Sequence edits in a nanobody designed against an SRPBCC domain-containing protein

The target is an SRPBCC domain-containing protein from a Pyrinomonadaceae bacterium.

Target sequence: MSRTVNVPLANLYKAVANEKSRSSWLPEVGLVVRKATAHKSMRVTWKDGKTSLEINFLPKGDAKSQVVVQHSKLPDAKAAAKMKTFWGKALDQLRKSLGG

Starting nanobody (numbered sequentially, not by an antibody scheme): EVQLVESGGGLVQPGGSLRLSCAASGRTSNTVAVGWYRQAPGKGRELVAGIKVSTGYRGYADSVKGRFTISRDNAKNTLYLQMNSLRPEDTAVYYCAFIISKTTSGEIVERIYWGQGTLVTVSS

Co-folded model of the target and the binder:
């Protein structure tokens, strides 16, 4: 699941990696950031303690950037479909929080 | 170097109440989230309730909404779980958890720290 946003890469990264900023569009508790590398990536254990997120950040010019979320280790196709819908909505909220 | 000690578990009848406490000591200054998890026999550990420290947002598992209340006393570095209207399916070992962040050279790493657990048994 990915979204392109009309903000510089640093702004997108902060909105995702900074815990306070992230809370405005992803109010989930129980996430553990295993590693976040500035302006590049985050590896996260999801709140279920079993599934994993790999989040990648890509520049798309000076005023645009892209976030890509991969949710792995989901147990079956039904869970994957549910989480695809969830991430679509969550990333739309992220884009809205950044002004488009 | 974070130590978490749970207390308050025990045997209670269905419909009863218990209050769990978790005393935290050591280096907790960069705590980003706190919560209670539980593990029933033969099942994985699941989040029951949590607090995001930066916003005060409280999240609950659907199975406990309206019955359980998480709270925190920052001055005493203590986390609480009030469990009301207990059911047999709430039977589990309950674990306190603190998620603590470190930032080094532009990298963020979080760790989850666990207590030893306190057993809650709900049985008639």
């Amino acid at each position: 699941m990915s979204r392109t946003v009309n903000v510089p890469l640093a702004n997108l990264y902060k909105a995702v990696a900074n815990e306070k900023s992230r809370s405005s569009w992803l109010p989930e508790v129980g996430l553990v950031v295993r590693k976040a590398t500035a302006h590049k990536s985050m590896r996260v254990t999801w709140k279920d303690g079993k599934t994993s997120l790999e989040i990648n950040f890509l520049p798309k010019g000076d005023a645009k950037s892209q976030v890509v979320v991969q949710h792995s280790k989901l147990p079956d196709a039904k869970a994957a479909a549910k989480m695809k819908t969830f991430w679509g909505k969550a990333l739309d909220q992220l884009r809205k929080s950044l002004g488009g | 170097e974070v130590q978490l000690v749970e207390s308050g578990g025990g045997l209670v009848q269905p419909g009863g109440s218990l209050r769990l406490s978790c005393a935290a000591s050591g280096r907790t200054s960069n705590t980003v989230a706190v919560g209670w998890y539980r593990q029933a026999p033969g099942k994985g550990r699941e989040l029951v309730a949590g607090i995001k420290v930066s916003t005060g947002y409280r999240g609950y598992a659907d199975s406990v909404k309206g019955r359980f209340t998480i709270s925190r006393d920052n001055a005493k570095n203590t986390l609480y779980l009030q469990m009301n209207s207990l059911r047999p399916e709430d039977t589990a070992v309950y674990y306190c958890a603190f998620i603590i962040s470190k930032t080094t050279s532009g990298e963020i790493v979080e760790r989850i720290y666990w207590g030893q657990g306190t057993l809650v048994t709900v049985s008639s």

All structures and binding outcomes described here are computed predictions, and none has been measured experimentally.

1. The first design carries Y57G, which removes a CDR2 tyrosine resting against target P27 and V29. Predicted binding is stronger, and this design becomes the running best. The glycine only grazes V29, so the gain does not come from added contact. The ring may fit awkwardly against this target loop, or glycine may let CDR2 adopt a more favorable backbone shape.

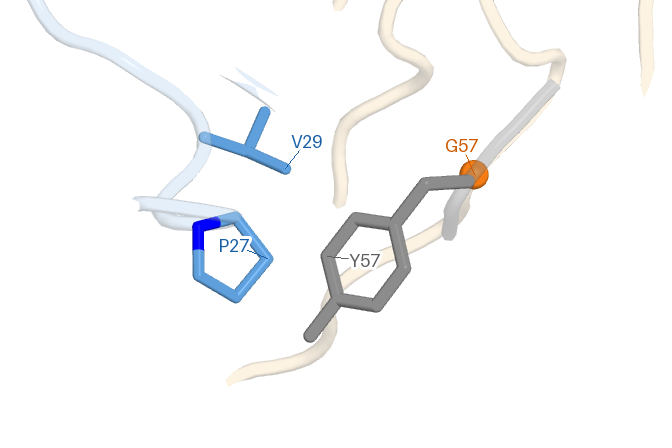
Y57G beside target P27 and V29, with the old side chain in gray, the new one in orange and target residues in blue. Dashes in these pictures mark polar contacts in a single prediction; the text counts only contacts that most of the models share.

2. E110S shortens a CDR3 glutamate that lies against target V33, pairs with it backbone to backbone and makes a further hydrogen bond to its main chain. The design is a far poorer predicted binder, and the edit is dropped. The nanobody can no longer be placed reliably on the target. Serine could in principle keep the backbone pairing, which suggests that the longer side chain helps hold CDR3 against this target strand.

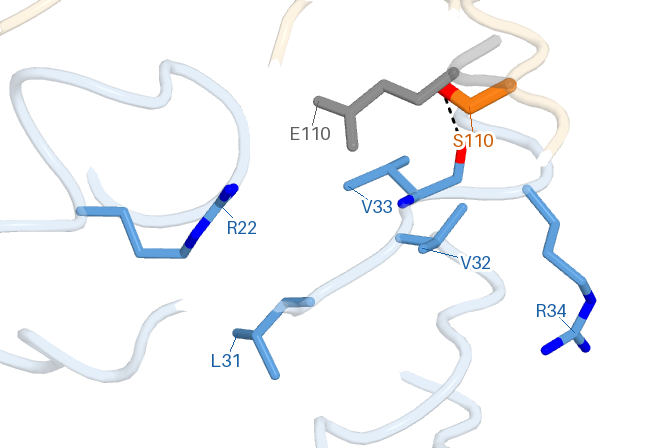
E110S with target R22 and residues L31 to R34.

3. E110V replaces the same glutamate, and its contacts with target V33, with a branched hydrophobic residue. Predicted binding is greatly reduced, so E110 stays. No dependable complex emerges. Hydrophobicity next to V33 is apparently insufficient, perhaps because valine lacks both the reach and the polar tip of glutamate.

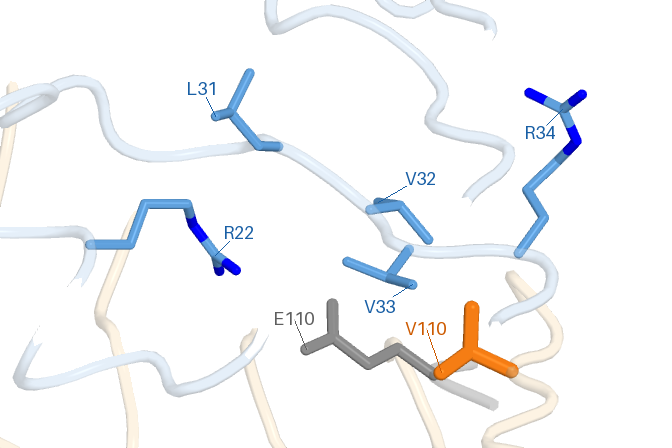
E110V with target R22 and residues L31 to R34.

4. In CDR1, V32A trims a binder valine that makes only glancing contact with target E19. Predicted binding is much weaker, and the valine is retained. Alanine has no persistent target contact, while binder K52 stops packing against target S23 and gains a hydrogen bond to the backbone of target L26. These small shifts hardly explain so large a loss; the valine may support the shape of the binding loops.

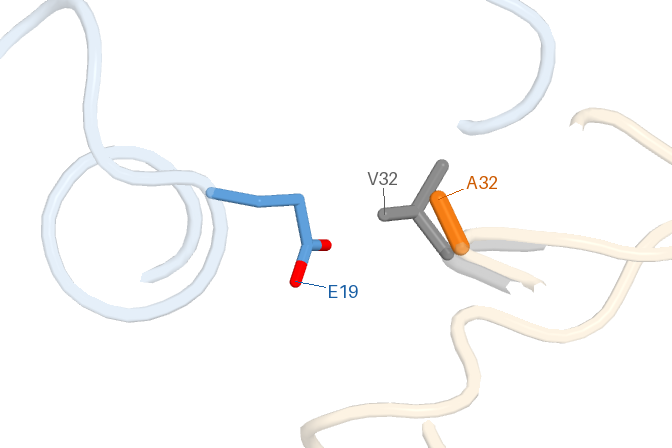
Binder edit V32A near target E19.

5. I112M alters a CDR3 isoleucine that has no consistent contact with the target. The result is a poorer predicted binder and is not carried forward. Methionine just reaches target V32, which does not account for the loss. One possibility is that the stiffer, branched isoleucine steadies CDR3 better.

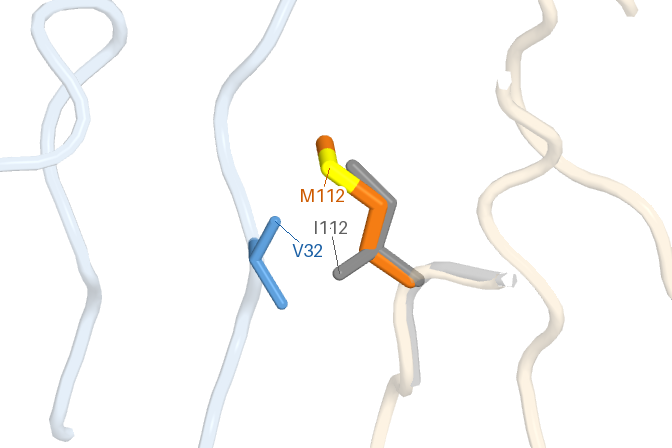
I112M near target V32.

6. T55Q lengthens a CDR2 threonine that brushes target S23. Predicted binding is reduced, leaving the running best as it is. The glutamine brushes target K20 instead, and binder K52 gains a hydrogen bond to the backbone of target L26. The longer side chain probably adds flexibility without finding a firm partner.

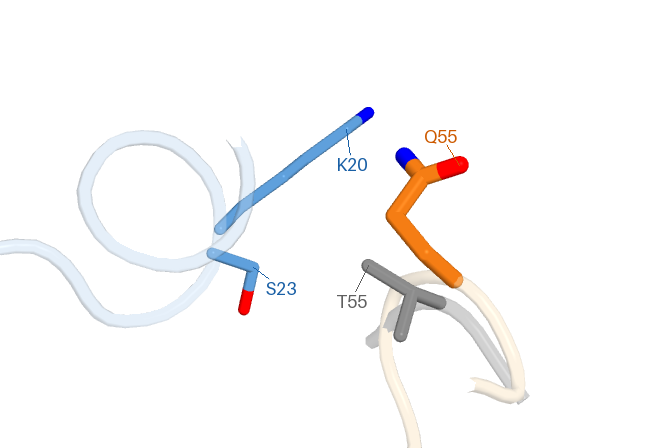
T55Q with target K20 and S23.

7. K52L/E110Q edits CDR2 and CDR3 together. Binder K52 forms a salt bridge with target E19, hydrogen bonds to S23 and the E28 backbone, and lies against S23, P27 and V29, while binder E110 holds target V33. Predicted binding is improved, and both edits join Y57G in the running best. L52 keeps the nonpolar contacts with P27 and V29, and Q110 keeps those with V33 while adding a hydrogen bond to E19. Binder L47 now meets V29, and binder S54 trades its hydrogen bond to E19 for packing. A neutral amide may suit the acidic E19 better than a carboxylate does, but this design cannot divide the credit between the edits.

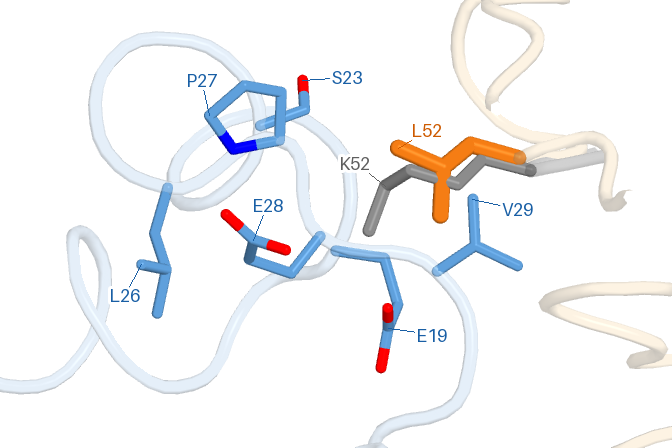
K52L with target E19, S23 and residues L26 to V29.

8. V32N puts a polar amide in place of the binder valine, which in the running best sits against target E19. Predicted binding is far weaker, and the edit is discarded. Asparagine keeps that contact and adds a hydrogen bond to E19, but binder L47, L52 and I108 lose their packing with target V29, P27 and A36, respectively. Together with V32A, this suggests that valine helps seat the wider interface, a role that a new hydrogen bond does not replace.

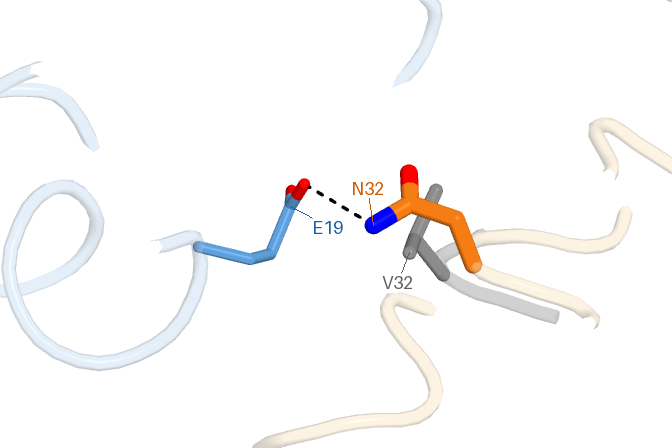
Binder edit V32N beside target E19.

9. Q110Y/I112D changes two CDR3 residues: the glutamine bonded to target E19 and V33, and the isoleucine that now leans on target V32. This design is a much poorer predicted binder, and neither edit is kept. Its position on the target is too uncertain to assign contacts. Tyrosine may be too bulky, or aspartate may bring an unwelcome charge to a hydrophobic contact, and either could suffice.

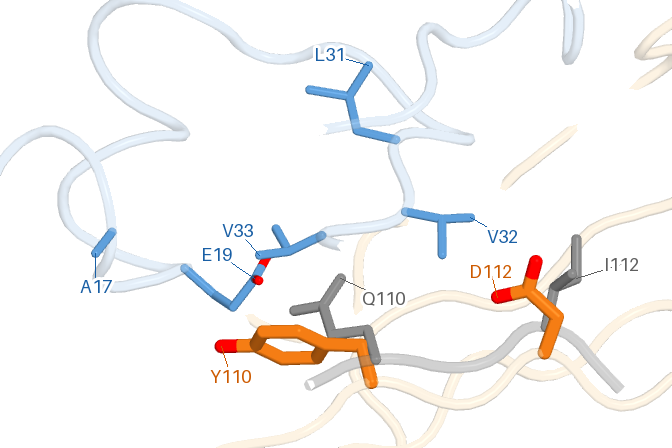
Q110Y/I112D laid onto the earlier design's pose, with target A17, E19 and residues L31 to V33.

10. G106E/Q110E replaces a CDR3 glycine whose backbone pairs with target A38, and returns the glutamine bonded to target E19 and V33 to glutamate. Predicted binding is essentially unchanged, so the running best stands. The A38 and V33 contacts survive, but position 110 loses its bond to E19. Binder V32 and S54 stop packing against E19, S54 hydrogen bonds to it again, and binder I108 gains contact with target A17. The edits may each be neutral, or their effects may cancel.

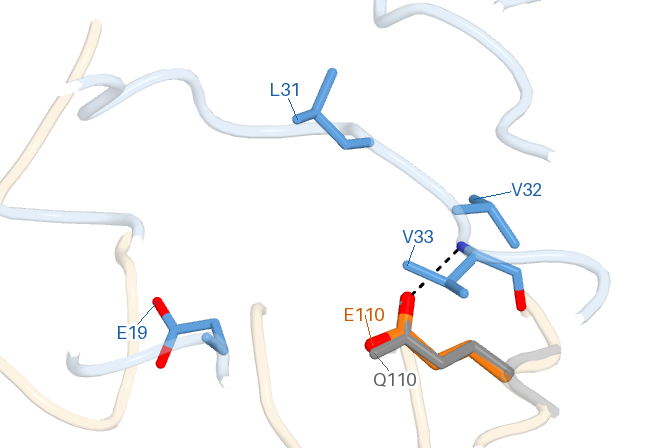
Q110E with target E19 and residues L31 to V33.

11. G50R introduces a long, charged side chain at a CDR2 glycine that lies just within reach of target V29. Predicted binding is sharply reduced, and the glycine remains. The prediction settles on no reliable binding arrangement. There is probably too little room for arginine where the target loop approaches the nanobody.

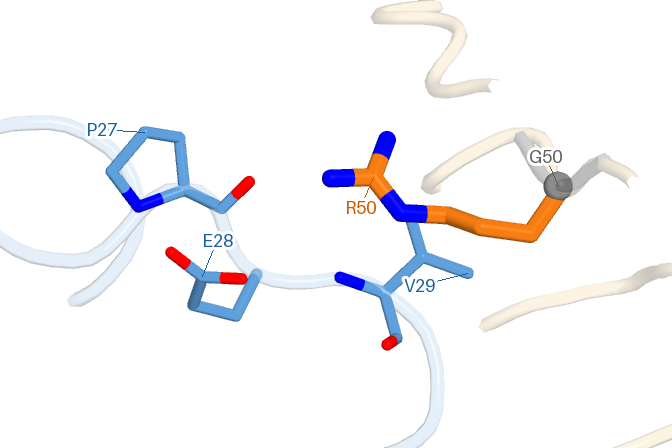
G50R laid onto the earlier design's pose, with target P27, E28 and V29.

12. V34I slightly enlarges a CDR1 valine in marginal contact with target V29. Predicted binding is about the same, and the edit is not adopted. Isoleucine touches V29 just as lightly, so the extra carbon seems to be accommodated without adding useful packing.

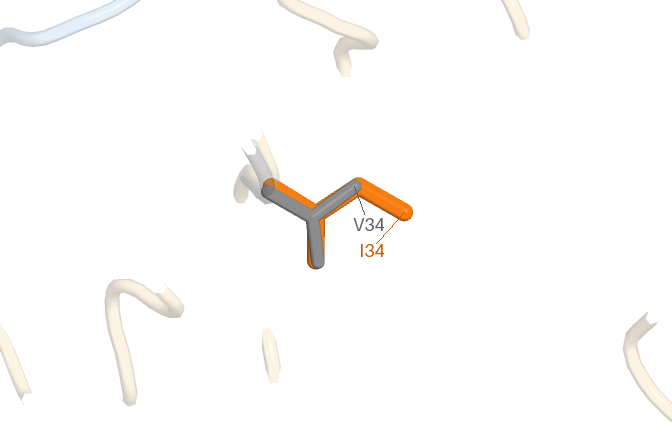
Binder edit V34I, with no target residue close enough to be drawn.

13. V109S exchanges a CDR3 valine that skims target V33 and R34 for a small polar residue. The design is neither a better nor a poorer predicted binder, and V109 is kept. Serine makes the same faint contacts, and binder E107 gains a hydrogen bond to target T37. Side chains alternate in direction along a strand, so this one plausibly points away from the surface that binder I108 and Q110 engage.

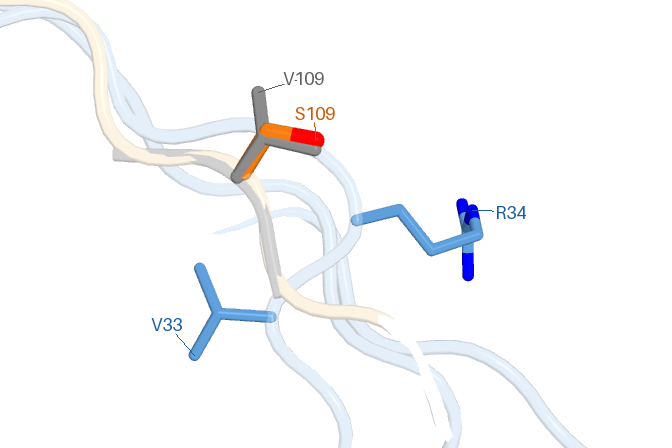
V109S beside target V33 and R34.

14. Q110N shortens by one methylene the amide side chain that contacts target E19 and V33. Predicted binding is much weaker, so glutamine stays. No trustworthy placement of the nanobody results. Since glutamate and glutamine are tolerated while serine, valine and asparagine are not, side-chain length appears to be the main requirement here.

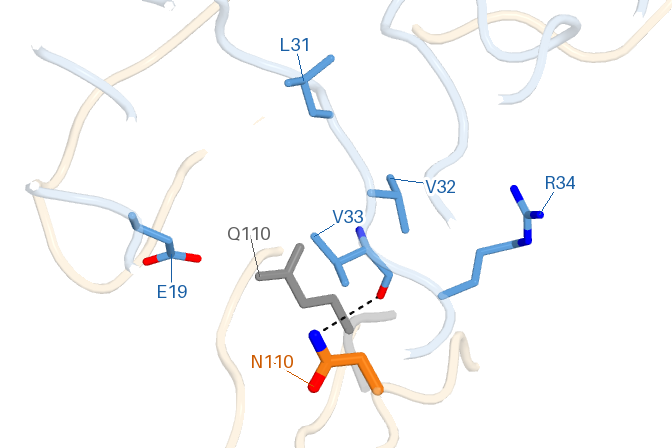
Q110N with target E19 and residues L31 to R34.

15. I99Y substitutes an aromatic ring for the CDR3 isoleucine nestled against target G30 and V32. The design is a far poorer predicted binder and is set aside. Its contacts cannot be assigned with confidence. Isoleucine likely fills a close-fitting space in which the larger tyrosine would push the surfaces apart.

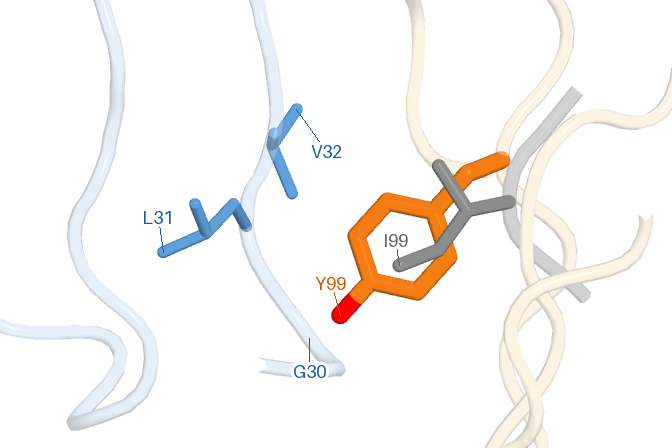
I99Y with target G30, L31 and V32.

16. G106E is now made alone, at the glycine that shares a backbone hydrogen bond with target A38. Predicted binding is stronger, and the design becomes the running best. The bond persists, and binder I108 gains packing against target A17. The glutamate side chain has no evident partner, so it may act by restricting a flexible stretch of CDR3. Comparison with design 10 suggests that Q110E offsets this gain, and thus that glutamine is preferred at 110 in this background.

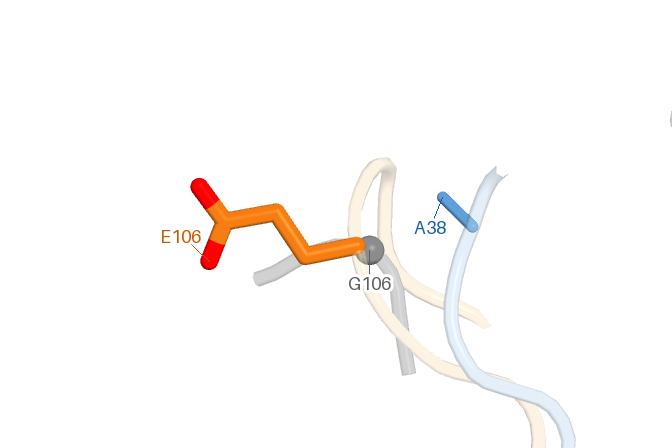
G106E beside target A38.

The best design overall carries K52L/Y57G/G106E/E110Q. Its predicted binding is far stronger than that of the starting nanobody, and its interface is modelled with confidence.

Final sequence: EVQLVESGGGLVQPGGSLRLSCAASGRTSNTVAVGWYRQAPGKGRELVAGILVSTGGRGYADSVKGRFTISRDNAKNTLYLQMNSLRPEDTAVYYCAFIISKTTSEEIVQRIYWGQGTLVTVSS

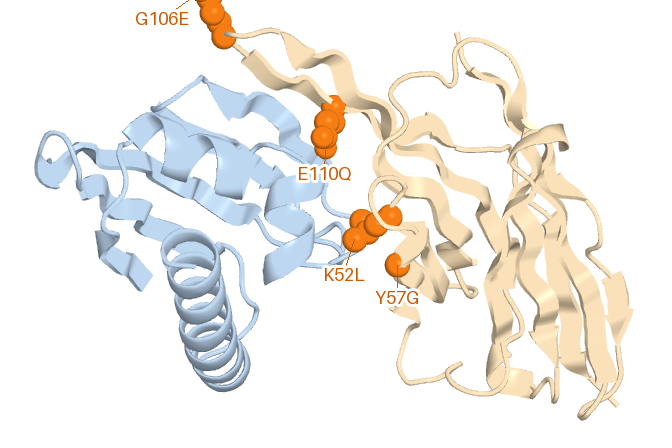
The whole final complex, with the target in pale blue, the binder in pale orange and side chains that differ from the start as orange spheres.

Against this target, the predictions favor a CDR3 that runs alongside target V33 to A38, with backbone hydrogen bonds from binder positions 106, 108 and 110 to target A38, A36 and V33. Position 110 needs the reach of glutamine or glutamate, preferably glutamine, which also bonds to target E19. Glutamate is favored over glycine at 106. Binder E107 forms a salt bridge with target K35, and binder I108 lies against target A17 and A36, although neither is tested by an edit.

Around the target loop from P27 to G30, the favored surface is aliphatic, formed by binder L47, L52 and I99, with glycine at 50 and 57. The predictions also favor keeping binder V32, T55 and I112 despite their modest contacts, whereas binder positions 34 and 109 tolerate the substitutions tried. The changes to avoid are a shorter side chain at binder position 110, a smaller or polar one at 32, and bulky ones at 50, 57 or 99.